# Reading a Nanobody Interface, One Mutation at a Time

Here are our two proteins. The target is a methylated-DNA–protein-cysteine methyltransferase from Alteromonadales, and the binder is a nanobody.

Target: MNKNEKIQYIARLIPSGKVATYGQVADLAGFPNGARMVGRALAAAPEGSQIPWHRIINSQGKISLPKDSNAYREQMERLRSEGVIITNGKIKMSEYCWHPDSATLILSIPF
Starting binder: DVQLVESGGGLVQPGGSLRLSCAASESIFSIAAMAWYRQGPGEQRELVAVILNSGLAGYADSVKGRFTISRDNAKNMVYLLMSNLRPEDTAVYYCNRKNGTPWGQGTQVTVSS

In silico complex, binder last:
Amino acid sequence: MNKNEKIQYIARLIPSGKVATYGQVADLAGFPNGARMVGRALAAAPEGSQIPWHRIINSQGKISLPKDSNAYREQMERLRSEGVIITNGKIKMSEYCWHPDSATLILSIPF
Amino acid sequence: DVQLVESGGGLVQPGGSLRLSCAASESIFSIAAMAWYRQGPGEQRELVAVILNSGLAGYADSVKGRFTISRDNAKNMVYLLMSNLRPEDTAVYYCNRKNGTPWGQGTQVTVSS
Repeated sequence: MNKNEKIQYIARLIPSGKVATYGQVADLAGFPNGARMVGRALAAAPEGSQIPWHRIINSQGKISLPKDSNAYREQMERLRSEGVIITNGKIKMSEYCWHPDSATLILSIPF
Repeated sequence: DVQLVESGGGLVQPGGSLRLSCAASESIFSIAAMAWYRQGPGEQRELVAVILNSGLAGYADSVKGRFTISRDNAKNMVYLLMSNLRPEDTAVYYCNRKNGTPWGQGTQVTVSS
């Protein structure tokens, strides 16, 4: 698996109704300080791959896309359809942040 | 192929501790996951611990809370600190990249009273 495929694999593990930070996805994929790599890997995803890019947000619990962009609105709509409450562009991370058992998860990752 | 040399094994009493070392012949800086495996008498090799390049670690249930994996990318070293050892931890321990080949000779750990 290349870097993009590893990141895309981790992104697919985020459950519906939960969110993860760019840094969290990078860490699980094995790329320290790789938050920017996550953005590039999501953009490089093949058309129709159905990667849940919308479940990935910044460490402040906010959508990092420009508020006046179509992509920002799309991400908000997808998260809301999954039951995630967003108030003034902010998500309550104590409620919605994905908290997998990292010790077990890391053993199960195929890379 | 990266050559791996395991060391630090030995005979230890139950409840004892050992620190295993793994020296890699080439840089492990770009290797996403390094791992320790073990193979007991008459058993298949099993995954014991994994450490990602980010520093995140995972452990088999049988060793959780007793073993700690670490890596030093600058020195091309991987370590396994084993505490509160039990007779069932007796095995040959191997270091490798996760799902990697070939295997080194391993280092024998024997836990016996």

Nothing here has been measured at the bench: the structures and the effects on binding are all computed. Numbering runs straight along each chain, not by an antibody scheme.

Where does the binder sit? The target offers helical residues (Lys6, Asp27 to Ala29, and Ser102 to Leu107) and two loops, Gly30 to Pro32 and Ile109 to Phe111. Much of this surface is greasy, with a few polar spots and exposed backbone.

In the starting model, the binder's Leu47, Val50, Leu52 and Leu56 cover target residues Leu28, Ile106 and Leu107, among others. The side chain of binder Ser54 hydrogen-bonds to the backbone of target Asp27. Binder Lys64 pairs with target Asp101, and binder Lys98 and Asn99 reach the backbone of the 106–110 stretch. Each candidate below changes the working design, meaning the best one so far.

## 1. Ala32→Ser + Ala57→Ile

Ala32, in CDR1, lightly touches the target's Lys6 and Ala29. Ala57, in CDR2, grazes Ser102, Ala103 and Ile106. Hypothetically, would changing both make this binder worse at binding the target, or better?

Prediction: Better, and by a large margin. Both mutations join the working design. In the model, Ser32 hydrogen-bonds to target Lys6 and rests against Gly30, while Ile57 keeps only light contact with Ala103 and Ile106. Binder Lys64 loses its links to Asp101 and Thr104, so the gain comes despite that loss. A new polar contact and a greasier residue near Ile106 are plausible reasons, but the pair can't be separated.

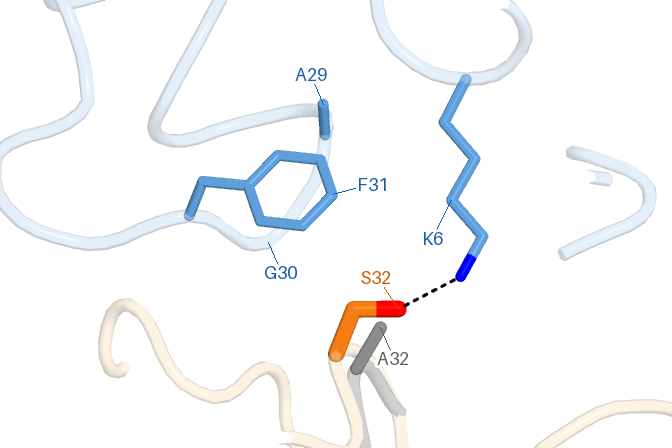
Close-up of Ala32→Ser, old side chain gray and new one orange, with target residues Lys6, Ala29, Gly30 and Phe31 in blue. In every panel, a dashed line is a polar contact in that particular model; some don't hold up in repeat predictions, and the text doesn't count them.

## 2. Thr101→Arg

Thr101 lies in CDR3 and has no steady contact with the target. Tell me whether swapping it for a long, positively charged arginine affects how the binder binds.

Prediction: It doesn't appear to. The working design stays as it is. Arg101 finds no steady partner on the target either, which fits a neutral result.

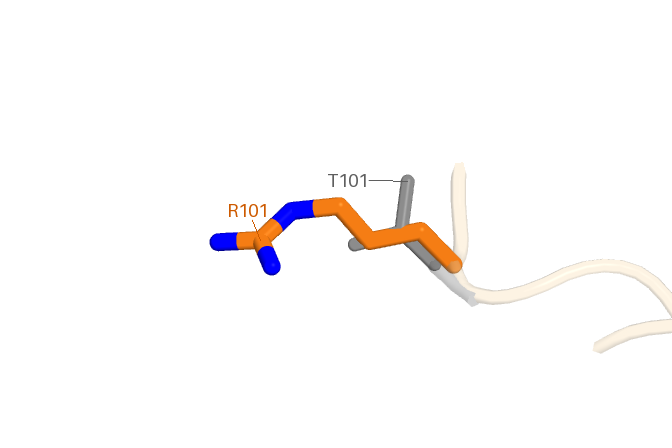
Close-up of Thr101→Arg, with no target residue near enough to be drawn.

## 3. Ala33→Glu + Ser54→Asp

Ala33, in CDR1, lightly touches target Phe111. Ser54, in CDR2, hydrogen-bonds through its side chain to the backbone of target Asp27 and rests against Asp27 and Gly30. Is the variant with both mutations predicted to be the better binder here?

Prediction: No, far worse. The working design keeps Ala33 and Ser54. The model gives no placement reliable enough to read new contacts from. Asp54 would put a negative charge beside the target's own Asp27, so repulsion is a reasonable suspicion, though Glu33 may share the blame.

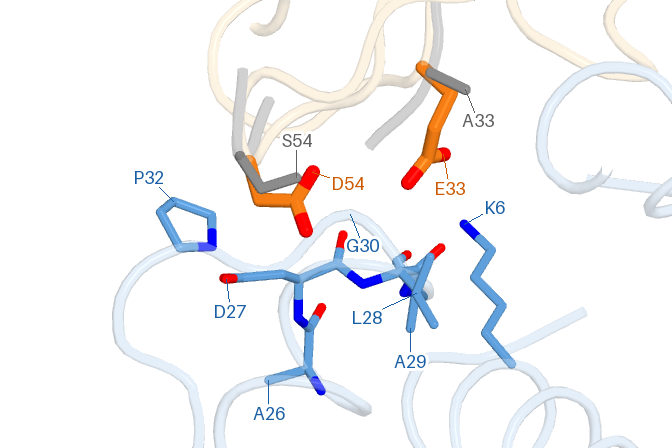
Close-up of Ser54→Asp and Ala33→Glu, the variant laid onto the earlier design's pose, with target residues Lys6, Ala26, Asp27, Leu28, Ala29, Gly30 and Pro32.

## 4. Leu52→Phe

Leu52 sits in CDR2 and packs against target Leu28, Gly30 and Ile106. Phenylalanine is also greasy, but larger and aromatic. Can you tell me whether this mutation improves or worsens binding to the target?

Prediction: It worsens it, by a lot, and Leu52 stays. Phe52 still meets Leu28 and Ile106 but no longer Gly30. Its neighbors suffer too: binder Asn53 loses target Pro32, and Leu56 loses Asp27. The likely reason is size, with the bulkier ring disturbing the contacts around it.

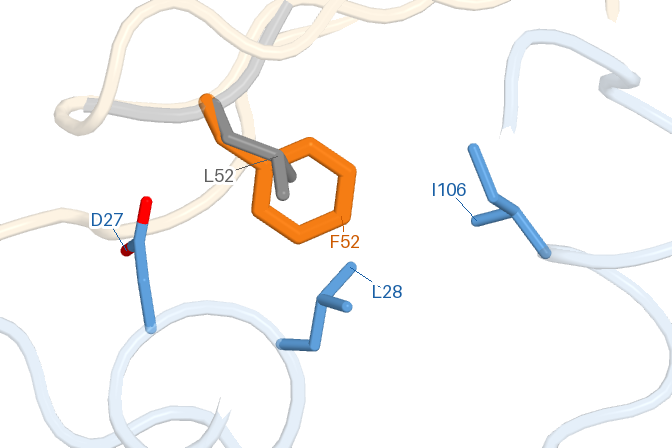
Close-up of Leu52→Phe, the old binder laid onto the new pose, with target residues Asp27, Leu28 and Ile106.

## 5. Asn53→Val + Gly58→Val

Both positions are in CDR2. Asn53 rests against target Pro32, and Gly58, with no side chain of its own, brushes Ala103 and Leu107. Is the double variant worth pursuing for binding?

Prediction: No, it is expected to bind far worse. Asn53 and Gly58 remain. The modelled interface is too uncertain to show what either valine does. Added bulk at the glycine is one possible cause, but this candidate can't tell us which mutation does the harm.

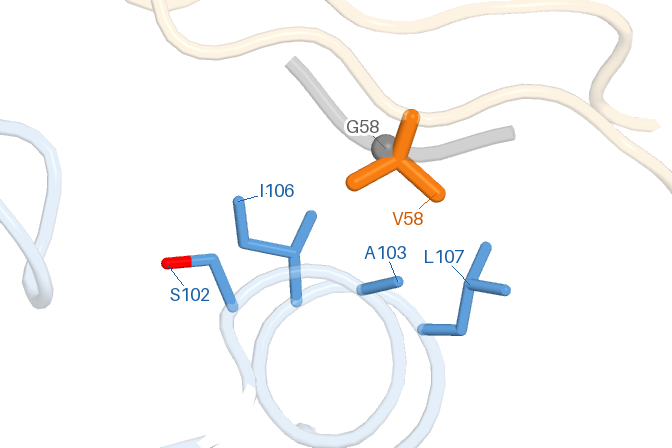
Close-up of Gly58→Val, with target residues Ser102, Ala103, Ile106 and Leu107.

## 6. Ile57→Thr

Ile57, brought in by the first candidate, lightly touches target Ala103 and Ile106 from CDR2. Threonine is similar in shape but more polar. Hypothetically, would it make this binder worse at binding the target, or better?

Prediction: Worse, and by a large margin, so Ile57 stays. Thr57 keeps the same two light contacts. Lost greasiness beside Ile106 is a likely factor, yet the contacts alone don't explain so large a drop.

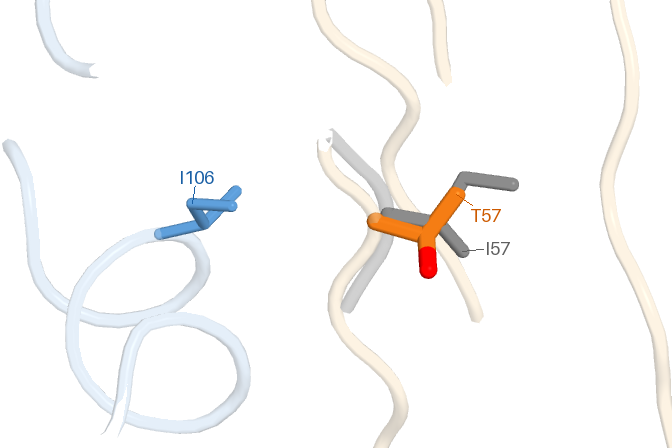
Close-up of Ile57→Thr, with target residue Ile106.

## 7. Gly58→Arg

We return to Gly58, which grazes target Ala103 and Leu107. Arginine adds a long, charged side chain able to form several hydrogen bonds. Tell me whether that affects how the binder binds the target.

Prediction: It seems to: binding weakens greatly. Gly58 is kept. Surprisingly, Arg58 looks busy in the model. Its side chain hydrogen-bonds to the backbone of Ile106, Leu107 and Ile109, and it packs on Leu107 and Phe111. But the whole binder now sits differently, perhaps because so large a side chain doesn't fit the original arrangement. New contacts are no guarantee of a better interface.

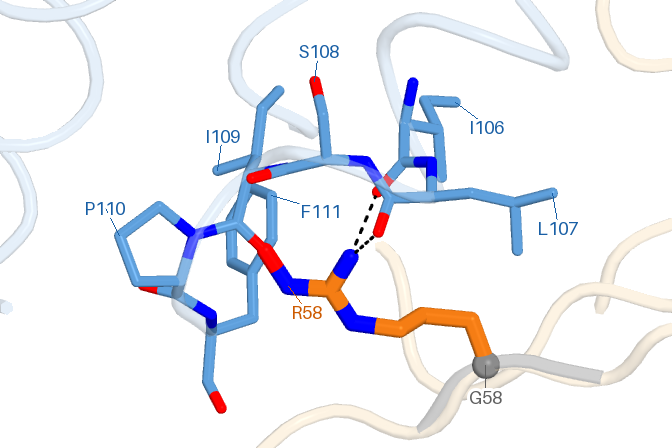
Close-up of Gly58→Arg, the old binder laid onto the new pose, with target residues Ile106, Leu107, Ser108, Ile109, Pro110 and Phe111.

## 8. Phe29→Glu

Phe29 is a CDR1 residue with no steady target contact. The mutation trades a large greasy ring for a negative charge. Is the Phe29→Glu variant predicted to be the better binder here?

Prediction: Yes, predicted better, and Glu29 enters the working design. Yet Glu29 has no steady target contact either, so the interface doesn't explain the gain. Any effect would have to be indirect, and we leave the cause open.

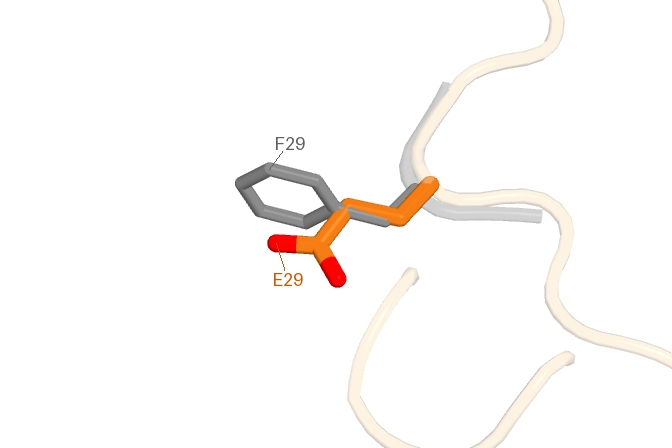
Close-up of Phe29→Glu, with no target residue near enough to be drawn.

## 9. Gly58→Asn

Gly58 now lightly touches target Ala103, Ile106 and Leu107. Asparagine is polar, uncharged and much smaller than arginine. Can you tell me whether it improves or worsens binding to the target?

Prediction: It worsens it, again by a lot, and the glycine stays. No dependable arrangement emerges for Asn58. The simplest inference is that even a mid-sized side chain is too much here.

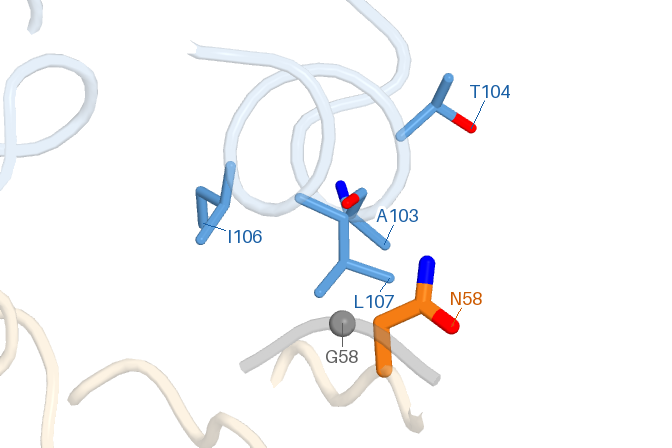
Close-up of Gly58→Asn, with target residues Ala103, Thr104, Ile106 and Leu107.

## 10. Leu56→Ile

Leu56, in CDR2, packs on target Asp27 and Leu28. Isoleucine has the same number of atoms, but branches closer to the backbone. Is this variant worth pursuing for binding?

Prediction: Yes, it is expected to bind better, and Ile56 is carried forward. It keeps Asp27 and Leu28 and adds Ser102 and Ile106. With size and greasiness nearly unchanged, the side chain's shape probably accounts for the wider contact.

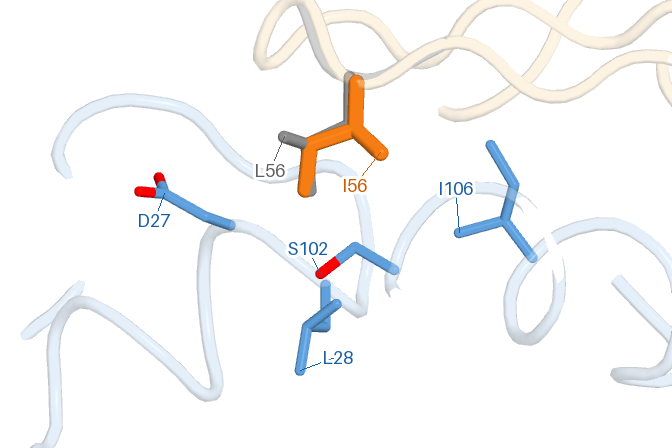
Close-up of Leu56→Ile, with target residues Asp27, Leu28, Ser102 and Ile106.

## 11. Gly58→Thr

Gly58 still brushes target Ala103, Ile106 and Leu107. Threonine is compact, with both a methyl and a hydroxyl group. Hypothetically, would it make this binder worse at binding the target, or better?

Prediction: Worse, by a large margin, so Gly58 remains. The model can't settle how Thr58 meets the target. Crowding is again the likeliest reading, since any side chain here occupies space that glycine leaves empty.

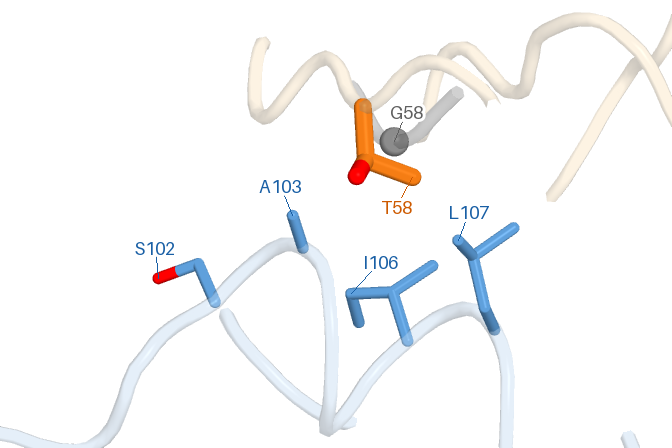
Close-up of Gly58→Thr, with target residues Ser102, Ala103, Ile106 and Leu107.

## 12. Ile56→Val

Ile56 packs on target Asp27, Leu28, Ser102 and Ile106. Valine has the same branching but is one carbon shorter. Tell me whether the trim affects how the binder binds the target.

Prediction: It seems to: binding weakens, and Ile56 stays. Val56 holds on to Asp27 and Ile106 but loses Leu28 and Ser102. The smaller side chain probably covers too little of the surface.

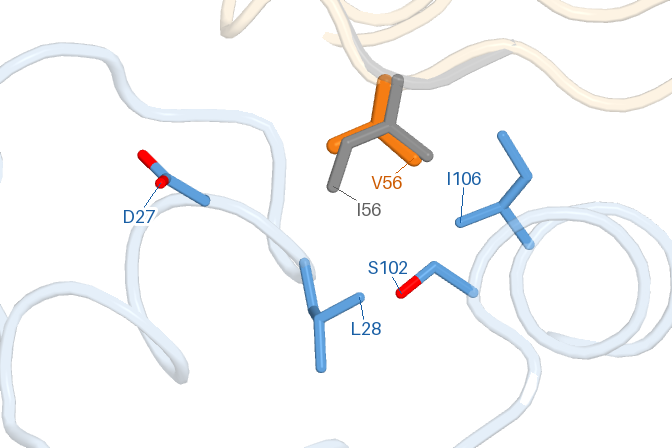
Close-up of Ile56→Val, with target residues Asp27, Leu28, Ser102 and Ile106.

## 13. Lys98→Thr

Lys98, in CDR3, hydrogen-bonds through its side chain to the backbone of target Ile106, Ile109 and Phe111, and packs on Phe111. Threonine is short and uncharged. Is the Lys98→Thr variant predicted to be the better binder here?

Prediction: No, far worse, and Lys98 is retained. The variant's interface can't be read with any assurance. Threonine is probably too short to replace lysine's reach, and it lacks the positive charge.

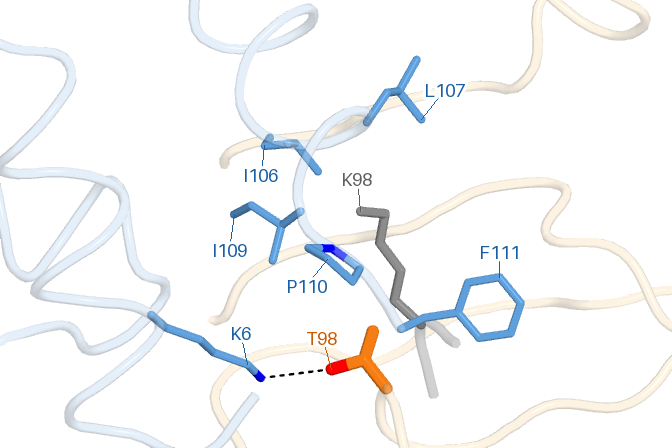
Close-up of Lys98→Thr, with target residues Lys6, Ile106, Leu107, Ile109, Pro110 and Phe111.

## 14. Ser32→Thr + Asn53→Ser

Ser32 hydrogen-bonds to target Lys6 and packs on Gly30 and Phe31. Asn53 rests against Pro32. Can you tell me whether this pair improves or worsens binding to the target?

Prediction: It worsens it, and the working design keeps Ser32 and Asn53. Thr32 preserves all of Ser32's contacts. Ser53 swaps Pro32 for a side-chain hydrogen bond to the backbone of Gly30, and binder Ser54 picks up Pro32. Meanwhile, binder Leu52 loses Leu28, a greasy contact that may matter. The two mutations can't be judged apart.

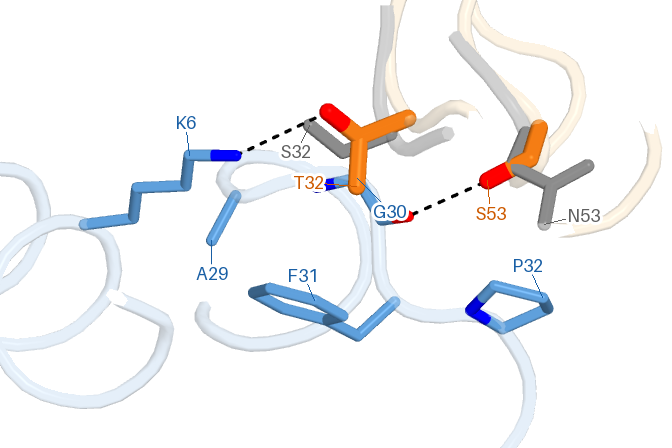
Close-up of Ser32→Thr and Asn53→Ser, with target residues Lys6, Ala29, Gly30, Phe31 and Pro32.

## 15. Ser54→Glu

Ser54 still hydrogen-bonds to the backbone of target Asp27 and packs on Asp27 and Gly30. Glutamate is longer and negatively charged. Is this variant worth pursuing for binding?

Prediction: No, it is expected to bind far worse, and Ser54 stays. Its contacts can't be modelled reliably. A negative charge beside target Asp27 is again the likely problem, this time with no second mutation to confuse matters.

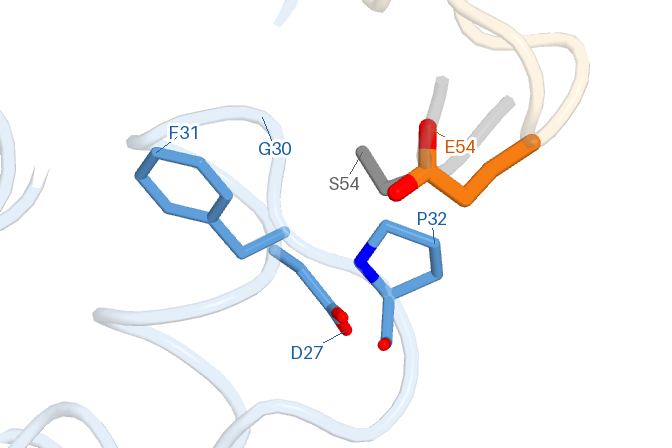
Close-up of Ser54→Glu, with target residues Asp27, Gly30, Phe31 and Pro32.

## 16. Asn53→Lys + Tyr59→Arg

Asn53 packs on target Pro32, and Tyr59, at the far end of CDR2, lightly touches Leu107. Both would become long and positively charged. Hypothetically, would that make this binder worse at binding the target, or better?

Prediction: Worse, by a large margin, and neither mutation is kept. Lys53 still meets Pro32, and Arg59 grazes Ala103 and Leu107. Elsewhere, binder Ser32 loses Gly30 and Ile56 loses Ser102, while Ser54 gains Pro32. Two added charges may suit this largely greasy surface poorly, but their shares can't be separated.

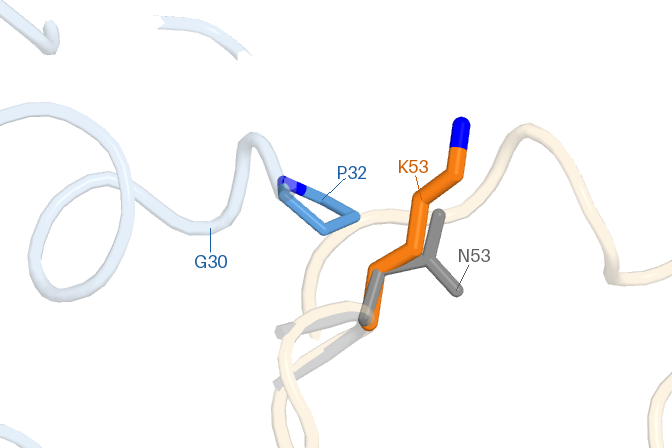
Close-up of Asn53→Lys, with target residues Gly30 and Pro32.

## 17. Tyr59→Leu

Tyr59 makes only light contact with target Leu107. Leucine is greasy too, but has neither the aromatic ring nor the hydroxyl. Tell me whether this mutation affects how the binder binds the target.

Prediction: It seems to: binding weakens, and Tyr59 stays. Leu59 touches both Ala103 and Leu107 lightly, so lost contact isn't the explanation. The missing ring or hydroxyl may matter, but the model doesn't show how.

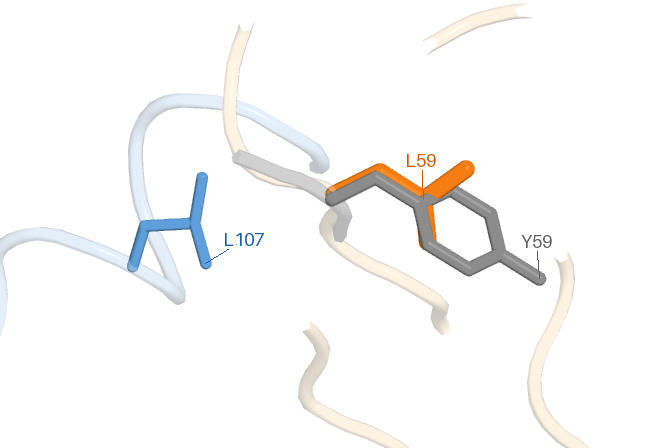
Close-up of Tyr59→Leu, with target residue Leu107.

## Which design comes out best?

The overall best is the working design carrying Phe29→Glu, Ala32→Ser, Leu56→Ile and Ala57→Ile. It is predicted to bind far better than the starting binder.

Best binder: DVQLVESGGGLVQPGGSLRLSCAASESIESISAMAWYRQGPGEQRELVAVILNSGIIGYADSVKGRFTISRDNAKNMVYLLMSNLRPEDTAVYYCNRKNGTPWGQGTQVTVSS

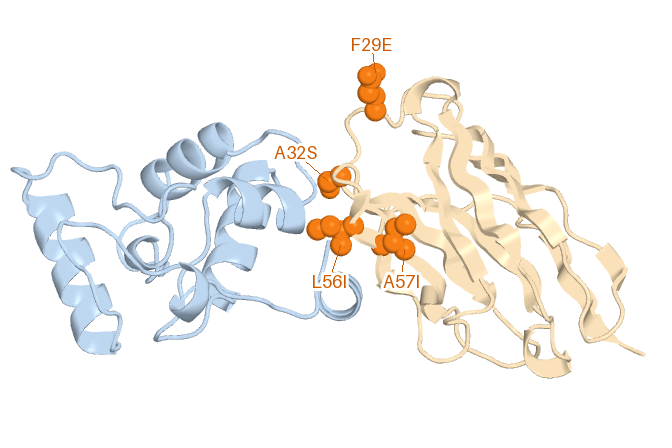
The whole final complex, target pale blue and binder pale orange, with the side chains that differ from the start shown as orange spheres.

## What does this target want from a binder?

The predictions favor a close-fitting, greasy CDR2 over target Leu28 and Ile106. Leucine suits position 52 better than phenylalanine, and isoleucine suits 56 better than leucine or valine. At 57, isoleucine beats threonine; its advantage over alanine was seen only alongside Ala32→Ser. Leu47 and Val50 also line this surface, but were never varied.

Position 58 favors glycine. Arginine, asparagine and threonine each look far worse alone, as does valine paired with a change at 53. Position 54 favors a small, uncharged serine that can bond to the backbone of Asp27; acidic residues there are best avoided.

At 98, the predictions favor lysine, whose long side chain reaches the backbone of the 106–111 stretch. Asn99 bonds to the backbone of Pro110 but was not tested. Tyrosine is preferred over leucine at 59, for reasons the contacts leave unclear.

Some answers stay tentative. Ser32 gains a bond to Lys6, but every change at 32 came with a partner, as did every change at 53 and the one at 33. Glutamate at 29 helps without touching the target, while arginine at 101 changes little. The broad advice is to fit the greasy patch snugly, keep negative charge away from Asp27, leave room at 58, and not to judge a mutation by its number of new contacts alone.